Client: The target is an Archease domain-containing protein, possibly a single domain of it: MTTWQTDLVKSLGVYKFHRGEILSYWVRPTTADVGIRAFGLNQNDLVSELTIGMQSILLDGDQDINSLTRKVARWEVSHPGDLDILVIKWLDEVLYRAEVHDEFLLECHPMIKDGIIEAQVSYVCKDDVQLEVEIKAVTSHEFAFKQVGTNEEIYSPWPEVPTFEGPGWYCDVVFDI

The starting design is a 63-residue minibinder: SERLIRAFRAVARERQALRDILDEIFSNGGGEFSQETIDALFDALFAVSDVYRALEKELRKRQ

The predicted pose of the binder on its target:
Amino acid sequence: MTTWQTDLVKSLGVYKFHRGEILSYWVRPTTADVGIRAFGLNQNDLVSELTIGMQSILLDGDQDINSLTRKVARWEVSHPGDLDILVIKWLDEVLYRAEVHDEFLLECHPMIKDGIIEAQVSYVCKDDVQLEVEIKAVTSHEFAFKQVGTNEEIYSPWPEVPTFEGPGWYCDVVFDI
Amino acid sequence: SERLIRAFRAVARERQALRDILDEIFSNGGGEFSQETIDALFDALFAVSDVYRALEKELRKRQ
Repeated sequence: MTTWQTDLVKSLGVYKFHRGEILSYWVRPTTADVGIRAFGLNQNDLVSELTIGMQSILLDGDQDINSLTRKVARWEVSHPGDLDILVIKWLDEVLYRAEVHDEFLLECHPMIKDGIIEAQVSYVCKDDVQLEVEIKAVTSHEFAFKQVGTNEEIYSPWPEVPTFEGPGWYCDVVFDI
Repeated sequence: SERLIRAFRAVARERQALRDILDEIFSNGGGEFSQETIDALFDALFAVSDVYRALEKELRKRQ
């Protein structure tokens, strides 16, 4: 049944877990592209959610990935002096690994220090997954990677994205598809 | 449902504990941790993370 009642329930959001319960990512609308707003308790957690969010946009959400052979590796990028560029460079590296090395990231533990992101990653062969979307670029358009203070609220103009109350971190990113 | 949310919260806490351990090791050096132990901690983290993501997916389906 695809009625106005079904659309209303989806619009209102019936999830009961709230801000602070868990840190995750939410896909959000843009004019012609796809965006994510993600949250983390710290910078490392935020980069983790952001990365998983990007990969989830690429995947066909109905496929069974649990049976796939997982491999582990350590990936690294560097950009001293600008955290925003560093994070974008990390997301570009993840896309590059999939396209050039057949390494499709499914989980990661990124760690930021001194202008470097080093991550332990869990990946599968890209040829073993079904991809729905191609990301042409990680853009700097409306990119935000910011700390949220105690009792500070980050409101969302998108109904699918919850309000976030700090302390923590949030990120907005837009992907060119 | 309350049971699914409660399970998700429990797994989220365990996942965060493993992430905090690994973050501390990265920041301060491995020191007393053998490489075998560090590798085991990552294996545990990724296994718990798979459960975390499965529960998150179930929660999202329930809108």

How does it sit?

Consultant: Every structure and binding effect here is computed rather than measured. The binder lays two helices against the target. From helix 1, Arg15 and Arg19 form salt bridges with Glu49 and Asp45, respectively, on a target helix. Binder Phe26, with Phe42 and Phe46 from helix 2, covers the target's strands, while binder Arg53 pairs with target Glu49 and Glu107.

Client: For trial 1, I'm curious whether p.Arg15Lys leaves the target bound more firmly than the starting design does.

Consultant: No, less firmly, by prediction. The salt bridge to target Glu49 disappears, the lysine only grazes target His109, and the binder shifts. Charge is conserved, so arginine's reach or its broad hydrogen-bonding tip probably matters.

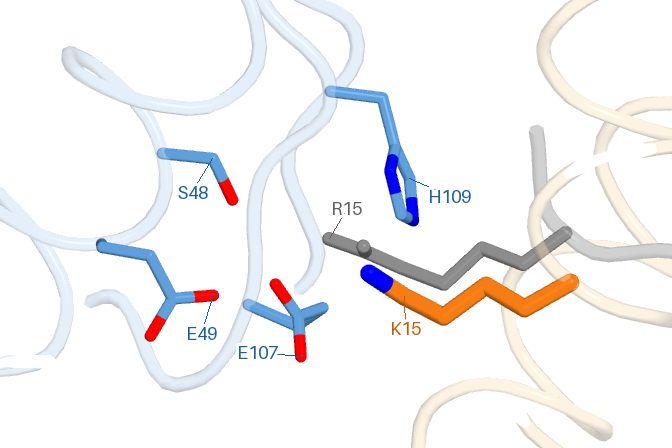
The p.Arg15Lys swap near target Glu49 and His109, with the old side chain gray, the new one orange and target residues blue. Only one of the repeated predictions is pictured each time, with dashes for its possible hydrogen bonds; some don't hold up in repeat predictions, and the text doesn't count them.

Client: In trial 2, is binding impaired by p.Arg9Glu + p.Arg15Val + p.Phe26Ile + p.Leu59Glu?

Consultant: Yes, predicted binding is severely impaired, and no reliable placement emerges. Valine cannot keep the bridge to target Glu49, and isoleucine lacks the ring that lies against target Met111, Lys113 and Glu118. Either may contribute, but neither is isolated.

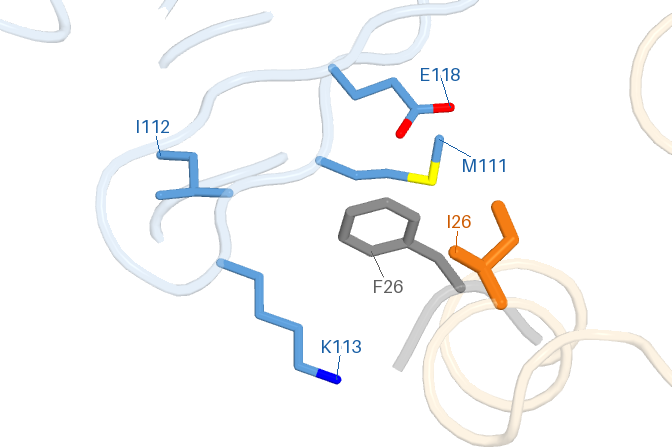
The p.Phe26Ile swap, overlaid on the earlier pose, near target Met111, Lys113 and Glu118.

Client: Does trial 3, p.Ala12Tyr + p.Phe42His + p.Phe46Asn + p.Asp50Gln, disrupt the binder's association with the target?

Consultant: Yes, modelled association is disrupted, leaving the arrangement uncertain. Helix 2 trades its strand-covering phenylalanines for polar residues and gives up the charge that pairs with target Arg70. Reduced hydrophobic burial is plausibly part of the cost.

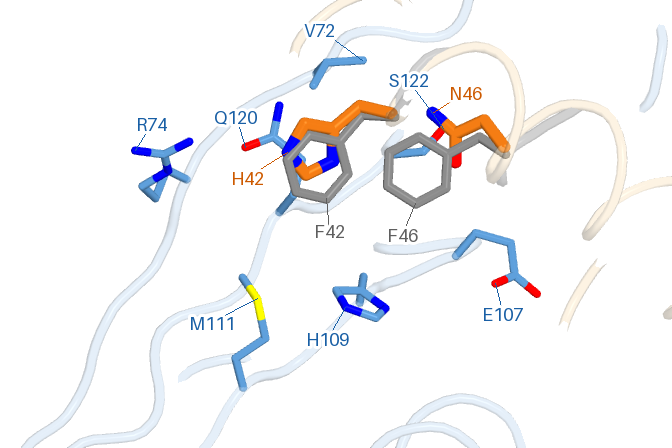
The p.Phe42His + p.Phe46Asn swaps, overlaid on the earlier pose, near target Val72, His109 and Gln120.

Client: For trial 4, imagine a binder differing from the running best only by p.Glu56His. How would its affinity compare?

Consultant: Lower predicted affinity. On helix 2, histidine keeps the hydrogen bond to target Ser24 and removes a negative charge near target Glu49. That sounds helpful, so the contacts don't explain the result.

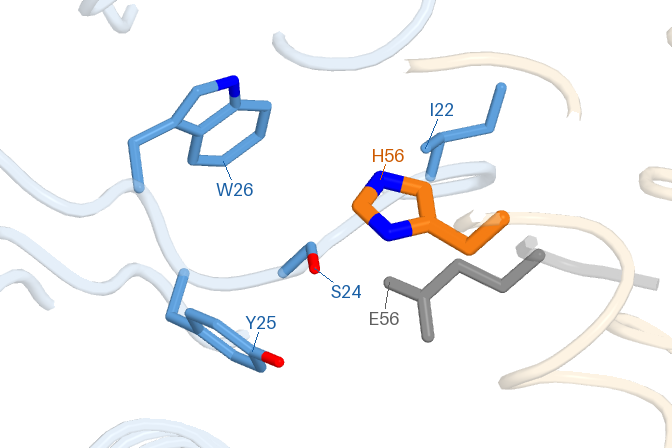
The p.Glu56His swap beside target Ser24, Tyr25 and Trp26.

Client: Does trial 5, p.Asp23Thr + p.Phe26Tyr + p.Ser34Thr + p.Thr37Val, leave the target bound more firmly?

Consultant: Yes, more firmly in the prediction, making this the running best. On helix 1, Thr23 keeps the hydrogen bond to target His109, loses that to target Asn44, and removes a like charge beside target Asp45. Binder Tyr26 preserves the ring's packing, and binder Arg60 gains contact with target Trp26. Binder Thr34, in the loop, and Val37, on helix 2, make no lasting contact. Relieved repulsion is a reasonable explanation, though all four swaps carry forward without individual credit.

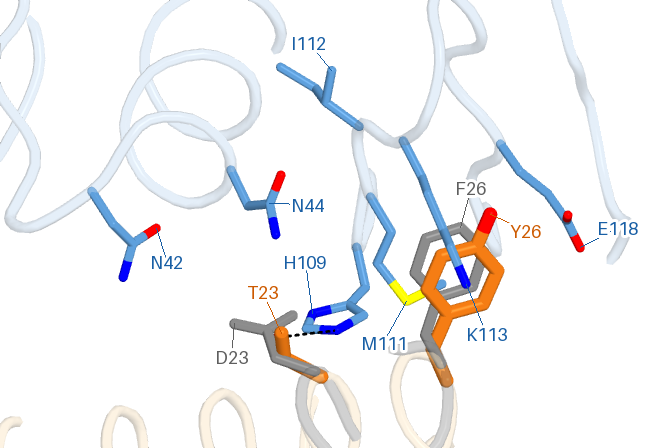
The p.Asp23Thr + p.Phe26Tyr swaps near target Asn44, His109, Met111 and Glu118.

Client: Is binding impaired in trial 6, by p.Ile5Lys + p.Leu22Met + p.Ser49Asp + p.Arg60Lys?

Consultant: Yes, heavily, according to the prediction, with no dependable bound structure. Binder Asp49 would put an acid against target Glu107, while binder Lys60 may not reproduce arginine's contacts with target Ser24, Tyr25 and Trp26. Both remain suspects only.

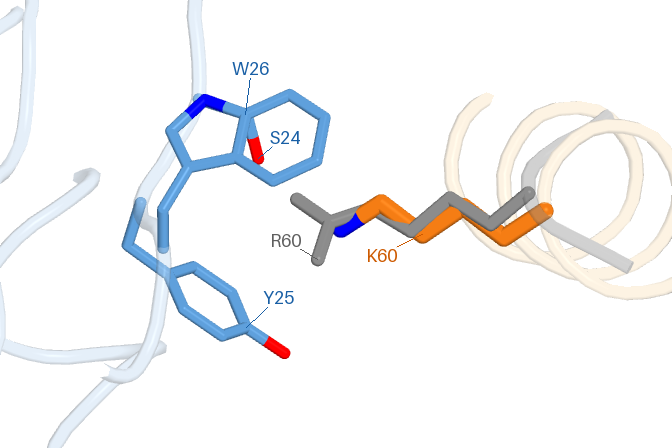
The p.Arg60Lys swap, overlaid on the earlier pose, beside target Ser24, Tyr25 and Trp26.

Client: Does p.Glu2Tyr + p.Arg19Met + p.Arg60Gly + p.Gln63Thr disrupt association in trial 7?

Consultant: Yes, computed association is greatly disrupted, and the binder's position is unresolved. In the running best, its Arg19 bridges target Asp45 and Glu49, which neutral methionine cannot do. Glycine also removes the side chain reaching target Ser24 and may loosen helix 2.

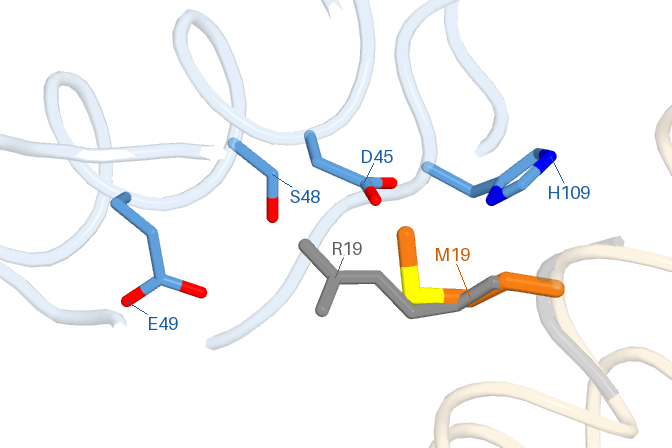
The p.Arg19Met swap, overlaid on the earlier pose, near target Asp45, Glu49 and His109.

Client: Suppose only p.Leu22Ala separates trial 8 from the running best. How would affinity compare?

Consultant: It is expected to be lower. Alanine still touches target His109, but the binder moves, and its Ile5 and Arg9 lose target Phe17 and Glu21, respectively. Leucine's bulk may help seat helix 1.

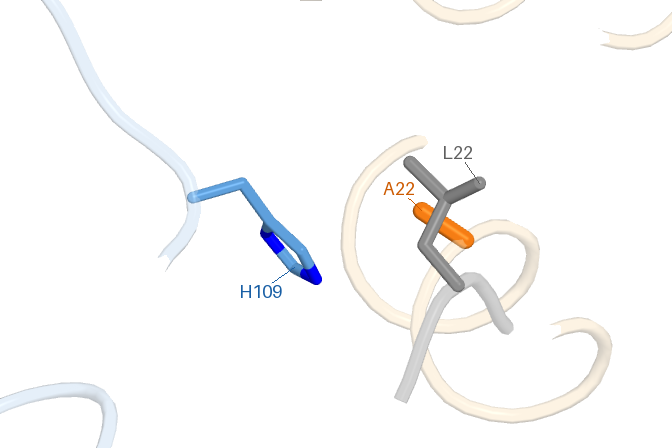
The p.Leu22Ala swap beside target His109.

Client: I'd appreciate your insight on trial 9. Is the target held more firmly with p.Arg9Met + p.Leu22Arg + p.Phe42Leu + p.Phe46Tyr?

Consultant: No, far less firmly, as modelled, and no trustworthy pose appears. The swaps remove the charge paired with target Glu21 and alter the hydrophobic face over target His109, Gln120 and Val121. Burying a new charge and a hydroxyl there could be costly.

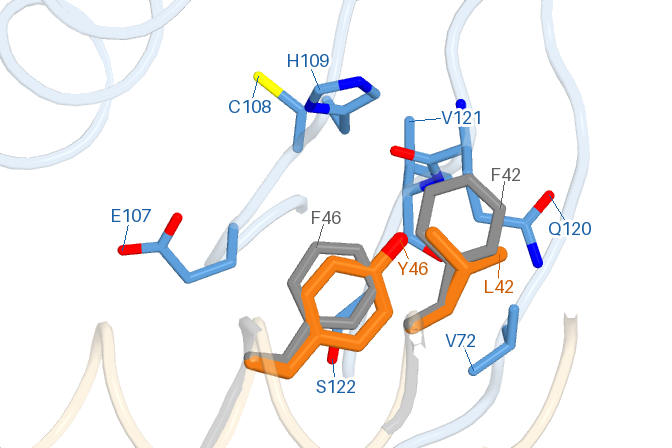
The p.Phe42Leu + p.Phe46Tyr swaps, overlaid on the earlier pose, near target His109, Gln120 and Val121.

Client: Is binding impaired by p.Ile5Arg in trial 10?

Consultant: Yes, it is predicted to be impaired. Isoleucine rests against target Phe17, whereas arginine finds no stable partner. Binder Phe8 and Arg9 also lose target Ile22 and Glu21, suggesting that a nonpolar residue helps settle the start of helix 1 in this design.

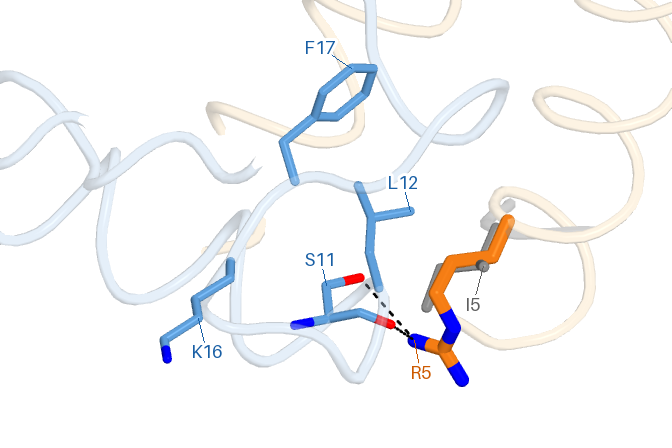
The p.Ile5Arg swap near target Lys16 and Phe17.

Client: In trial 11, does p.Arg19His disrupt association?

Consultant: Yes, predicted association is badly disrupted, with no convincing placement. Histidine is shorter and mostly neutral, so it probably cannot replace the salt bridges from helix 1 to target Asp45 and Glu49.

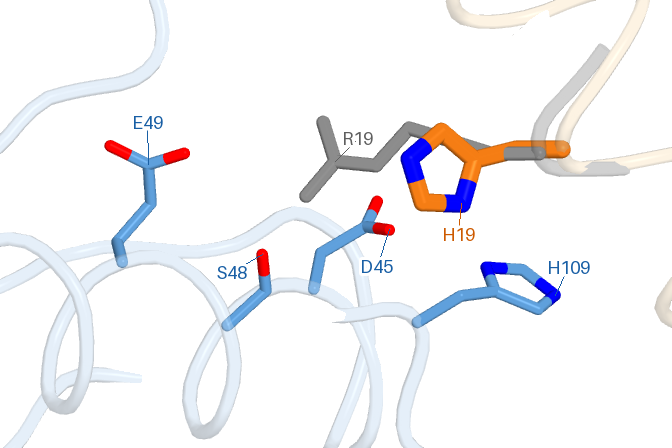
The p.Arg19His swap near target Asp45, Glu49 and His109.

Client: Picture the running best with just p.Gln16Arg, for trial 12. What happens to affinity?

Consultant: Predicted affinity is higher, and this becomes the running best. On helix 1, glutamine touches target Leu41 and hydrogen-bonds to target Asp45; arginine makes a salt bridge to that acid instead. Binder Arg19 gains a hydrogen bond to the backbone of target Cys108. Some packing goes, including binder Ile5 against target Phe17, but better charge pairing appears to outweigh it.

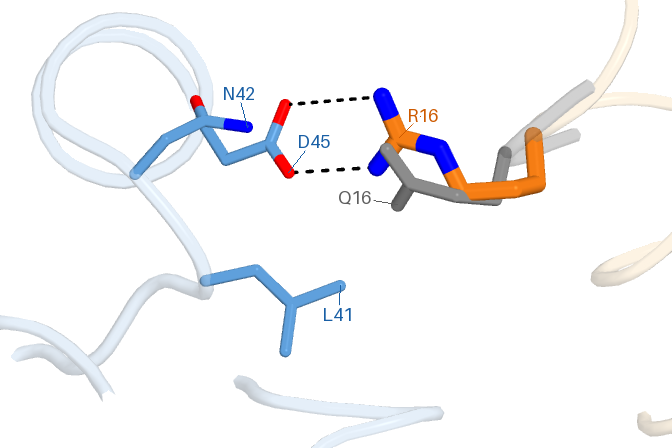
The p.Gln16Arg swap beside target Leu41, Asn42 and Asp45.

Client: Does trial 13, p.Arg53Leu, leave the target bound more firmly than that?

Consultant: No, the prediction is much less firmly. Helix 2 loses its salt bridges to target Glu49 and Glu107, and leucine merely brushes target Ile52 and Leu106. Binder Tyr26 also loses target Glu118. This acidic spot seems to need a long, positive side chain.

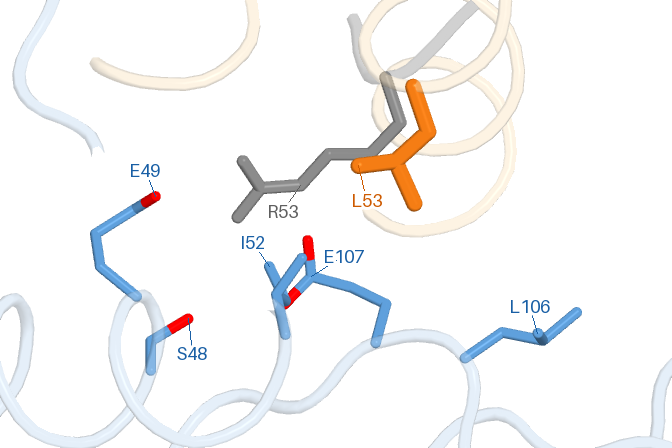
The p.Arg53Leu swap among target Glu49, Ile52, Leu106 and Glu107.

Client: For trial 14, is binding impaired by p.Arg9Glu + p.Phe46Gln + p.Leu59Phe + p.Arg62Lys?

Consultant: Yes, computed binding is sharply impaired. Binder Gln46 hydrogen-bonds to target Arg70 and Ser122 but gives up most of the ring's broad packing. The binder repositions, and its Arg19 switches from target Asp45 to Glu49. New contacts, including binder Phe59 against target Leu8 and Leu12, apparently don't compensate.

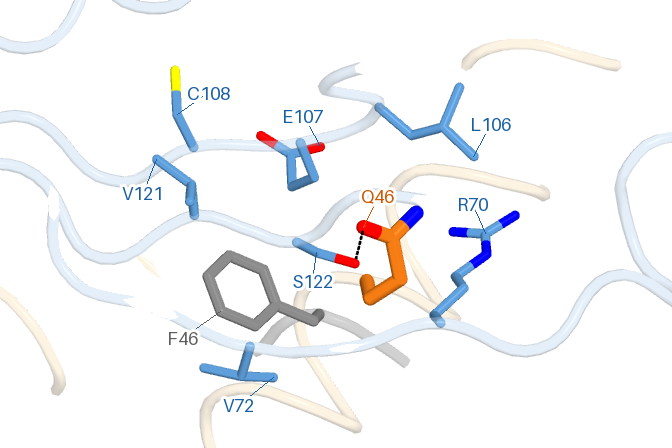
The p.Phe46Gln swap near target Arg70, Glu107 and Ser122.

Client: Does trial 15, p.Arg16Gln + p.Thr23Asp + p.Tyr26Phe + p.Glu32Asp, disrupt association?

Consultant: Yes, strongly, in the model. Three swaps restore starting residues, so target Asp45 loses its bridge to binder Arg16 and again has an acidic neighbor. The hydrogen bond that binder Tyr26 makes to target Glu118 in the running best also goes. The binder's loop position 32 stays out of steady contact, so the reversions are the likelier cause.

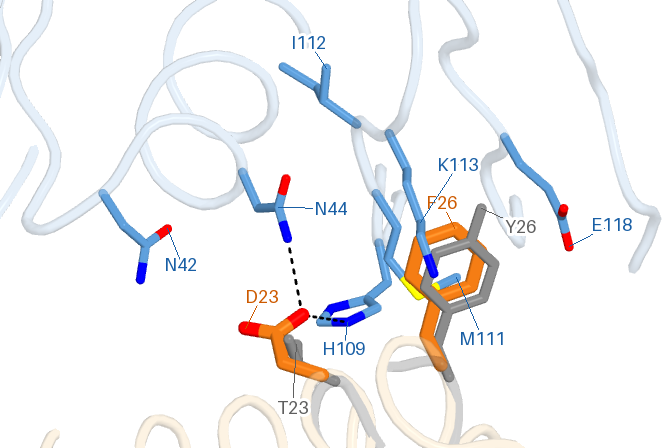
The p.Thr23Asp + p.Tyr26Phe swaps near target Asn44, His109 and Glu118.

Client: For trial 16, imagine p.Arg19His alone again, now with binder Arg16 present. How would affinity compare?

Consultant: Lower than the running best, by prediction. Histidine hydrogen-bonds to target Asp45 and stays against target His109, but lacks the salt bridge and the bond to target Cys108. The drop is milder than in trial 11, perhaps because binder Arg16 also holds that acid.

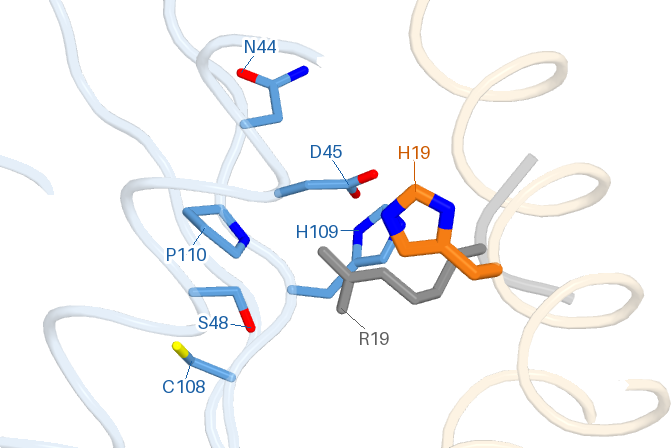
The p.Arg19His swap near target Asp45, Cys108 and His109.

Client: I wonder whether trial 17, p.Arg16His + p.Leu22Tyr + p.Phe42His + p.Lys57His, holds the target more firmly.

Consultant: No, far less firmly, as computed. Binder His16 loses the bridge to target Asp45, and binder His57 loses the hydrogen bonds to the backbone of target Gly61 and Gln63. Binder Tyr22 bonds to the backbone of target His109, but in a displaced pose. The separate costs can't be untangled.

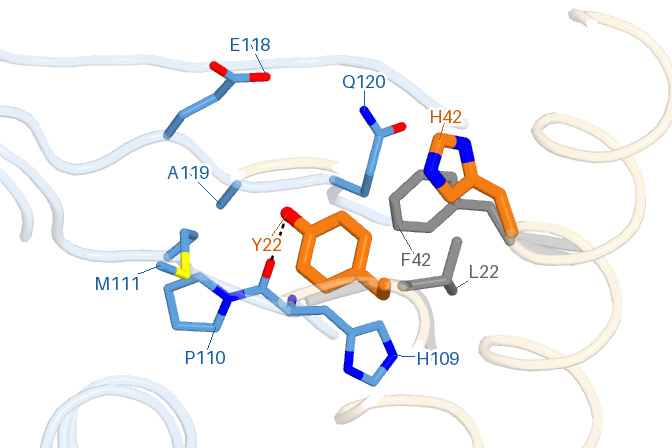
The p.Leu22Tyr + p.Phe42His swaps near target His109, Met111 and Gln120.

Client: Is binding impaired by p.Tyr26Asn + p.Phe46Ile + p.Arg60Asn + p.Arg62Asp in trial 18?

Consultant: Yes, a large impairment is predicted. Binder Ile46 retains only target Ser122, binder Asn26 loses target Lys113 and Glu118 while bonding to Gln120, and binder Asn60 disengages. The pose changes too. Smaller side chains probably cover this surface poorly, even when hydrophobic.

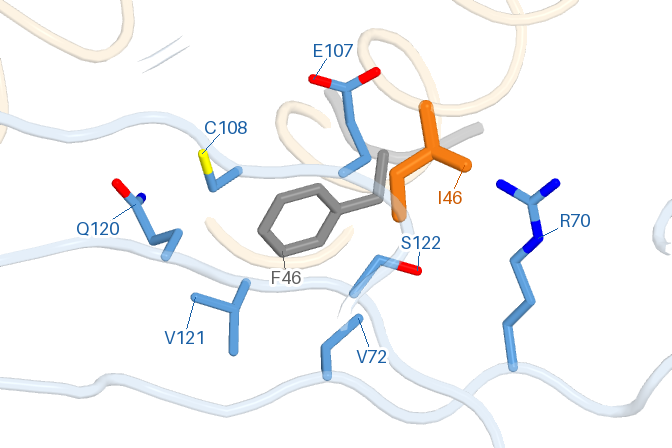
The p.Phe46Ile swap near target Val72, Gln120 and Ser122.

Client: In trial 19, does p.Ser49His disrupt association?

Consultant: Yes, modelled association is severely disrupted, with no clear bound arrangement. This small serine on helix 2 sits against target Glu107, where a histidine ring may simply not fit.

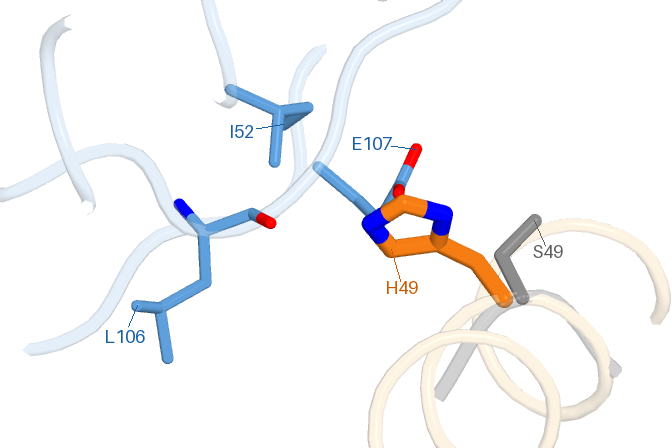
The p.Ser49His swap, overlaid on the earlier pose, near target Ile52, Leu106 and Glu107.

Client: Which design is best overall?

Consultant: That of trial 12, carrying p.Gln16Arg + p.Asp23Thr + p.Phe26Tyr + p.Ser34Thr + p.Thr37Val. It is predicted to bind far better than the start, with a confidently modelled interface: SERLIRAFRAVARERRALRDILTEIYSNGGGEFTQEVIDALFDALFAVSDVYRALEKELRKRQ

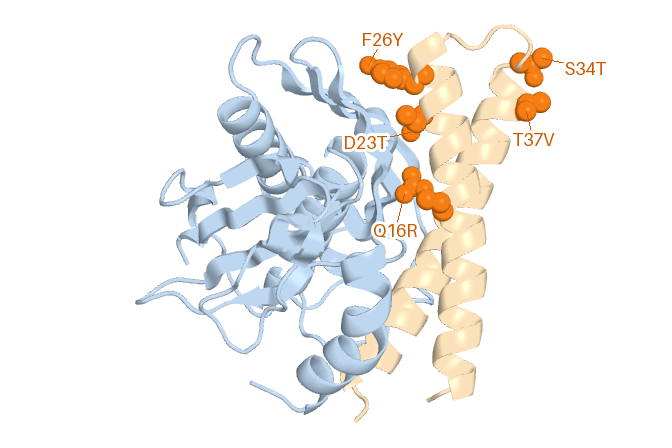
The whole final complex, with the target pale blue, the binder pale orange and side chains differing from the start as orange spheres.

Client: So what does this target want from a binder?

Consultant: The predictions favor positive charge facing target Asp45, Glu49 and Glu107. Arginines at binder positions 16, 19 and 53 each have support from single swaps, and arginine also beats lysine at 15 in the starting design.

Over the target's strands, they favor a broad hydrophobic face: binder Leu22, Phe42 and Leu45 around target His109, with binder Tyr26 and Phe46 alongside. Neutral Thr23 adds a hydrogen bond from the binder, while its Lys57 and Arg60 reach the target's backbone. Apart from binder Leu22, these preferences rest on combined swaps or contacts alone.

They also favor keeping binder position 49 small. Avoid adding acids beside the target's acids, shortening the bridging arginines, or trading the aromatic rings for smaller or polar side chains, even when a new hydrogen bond is on offer.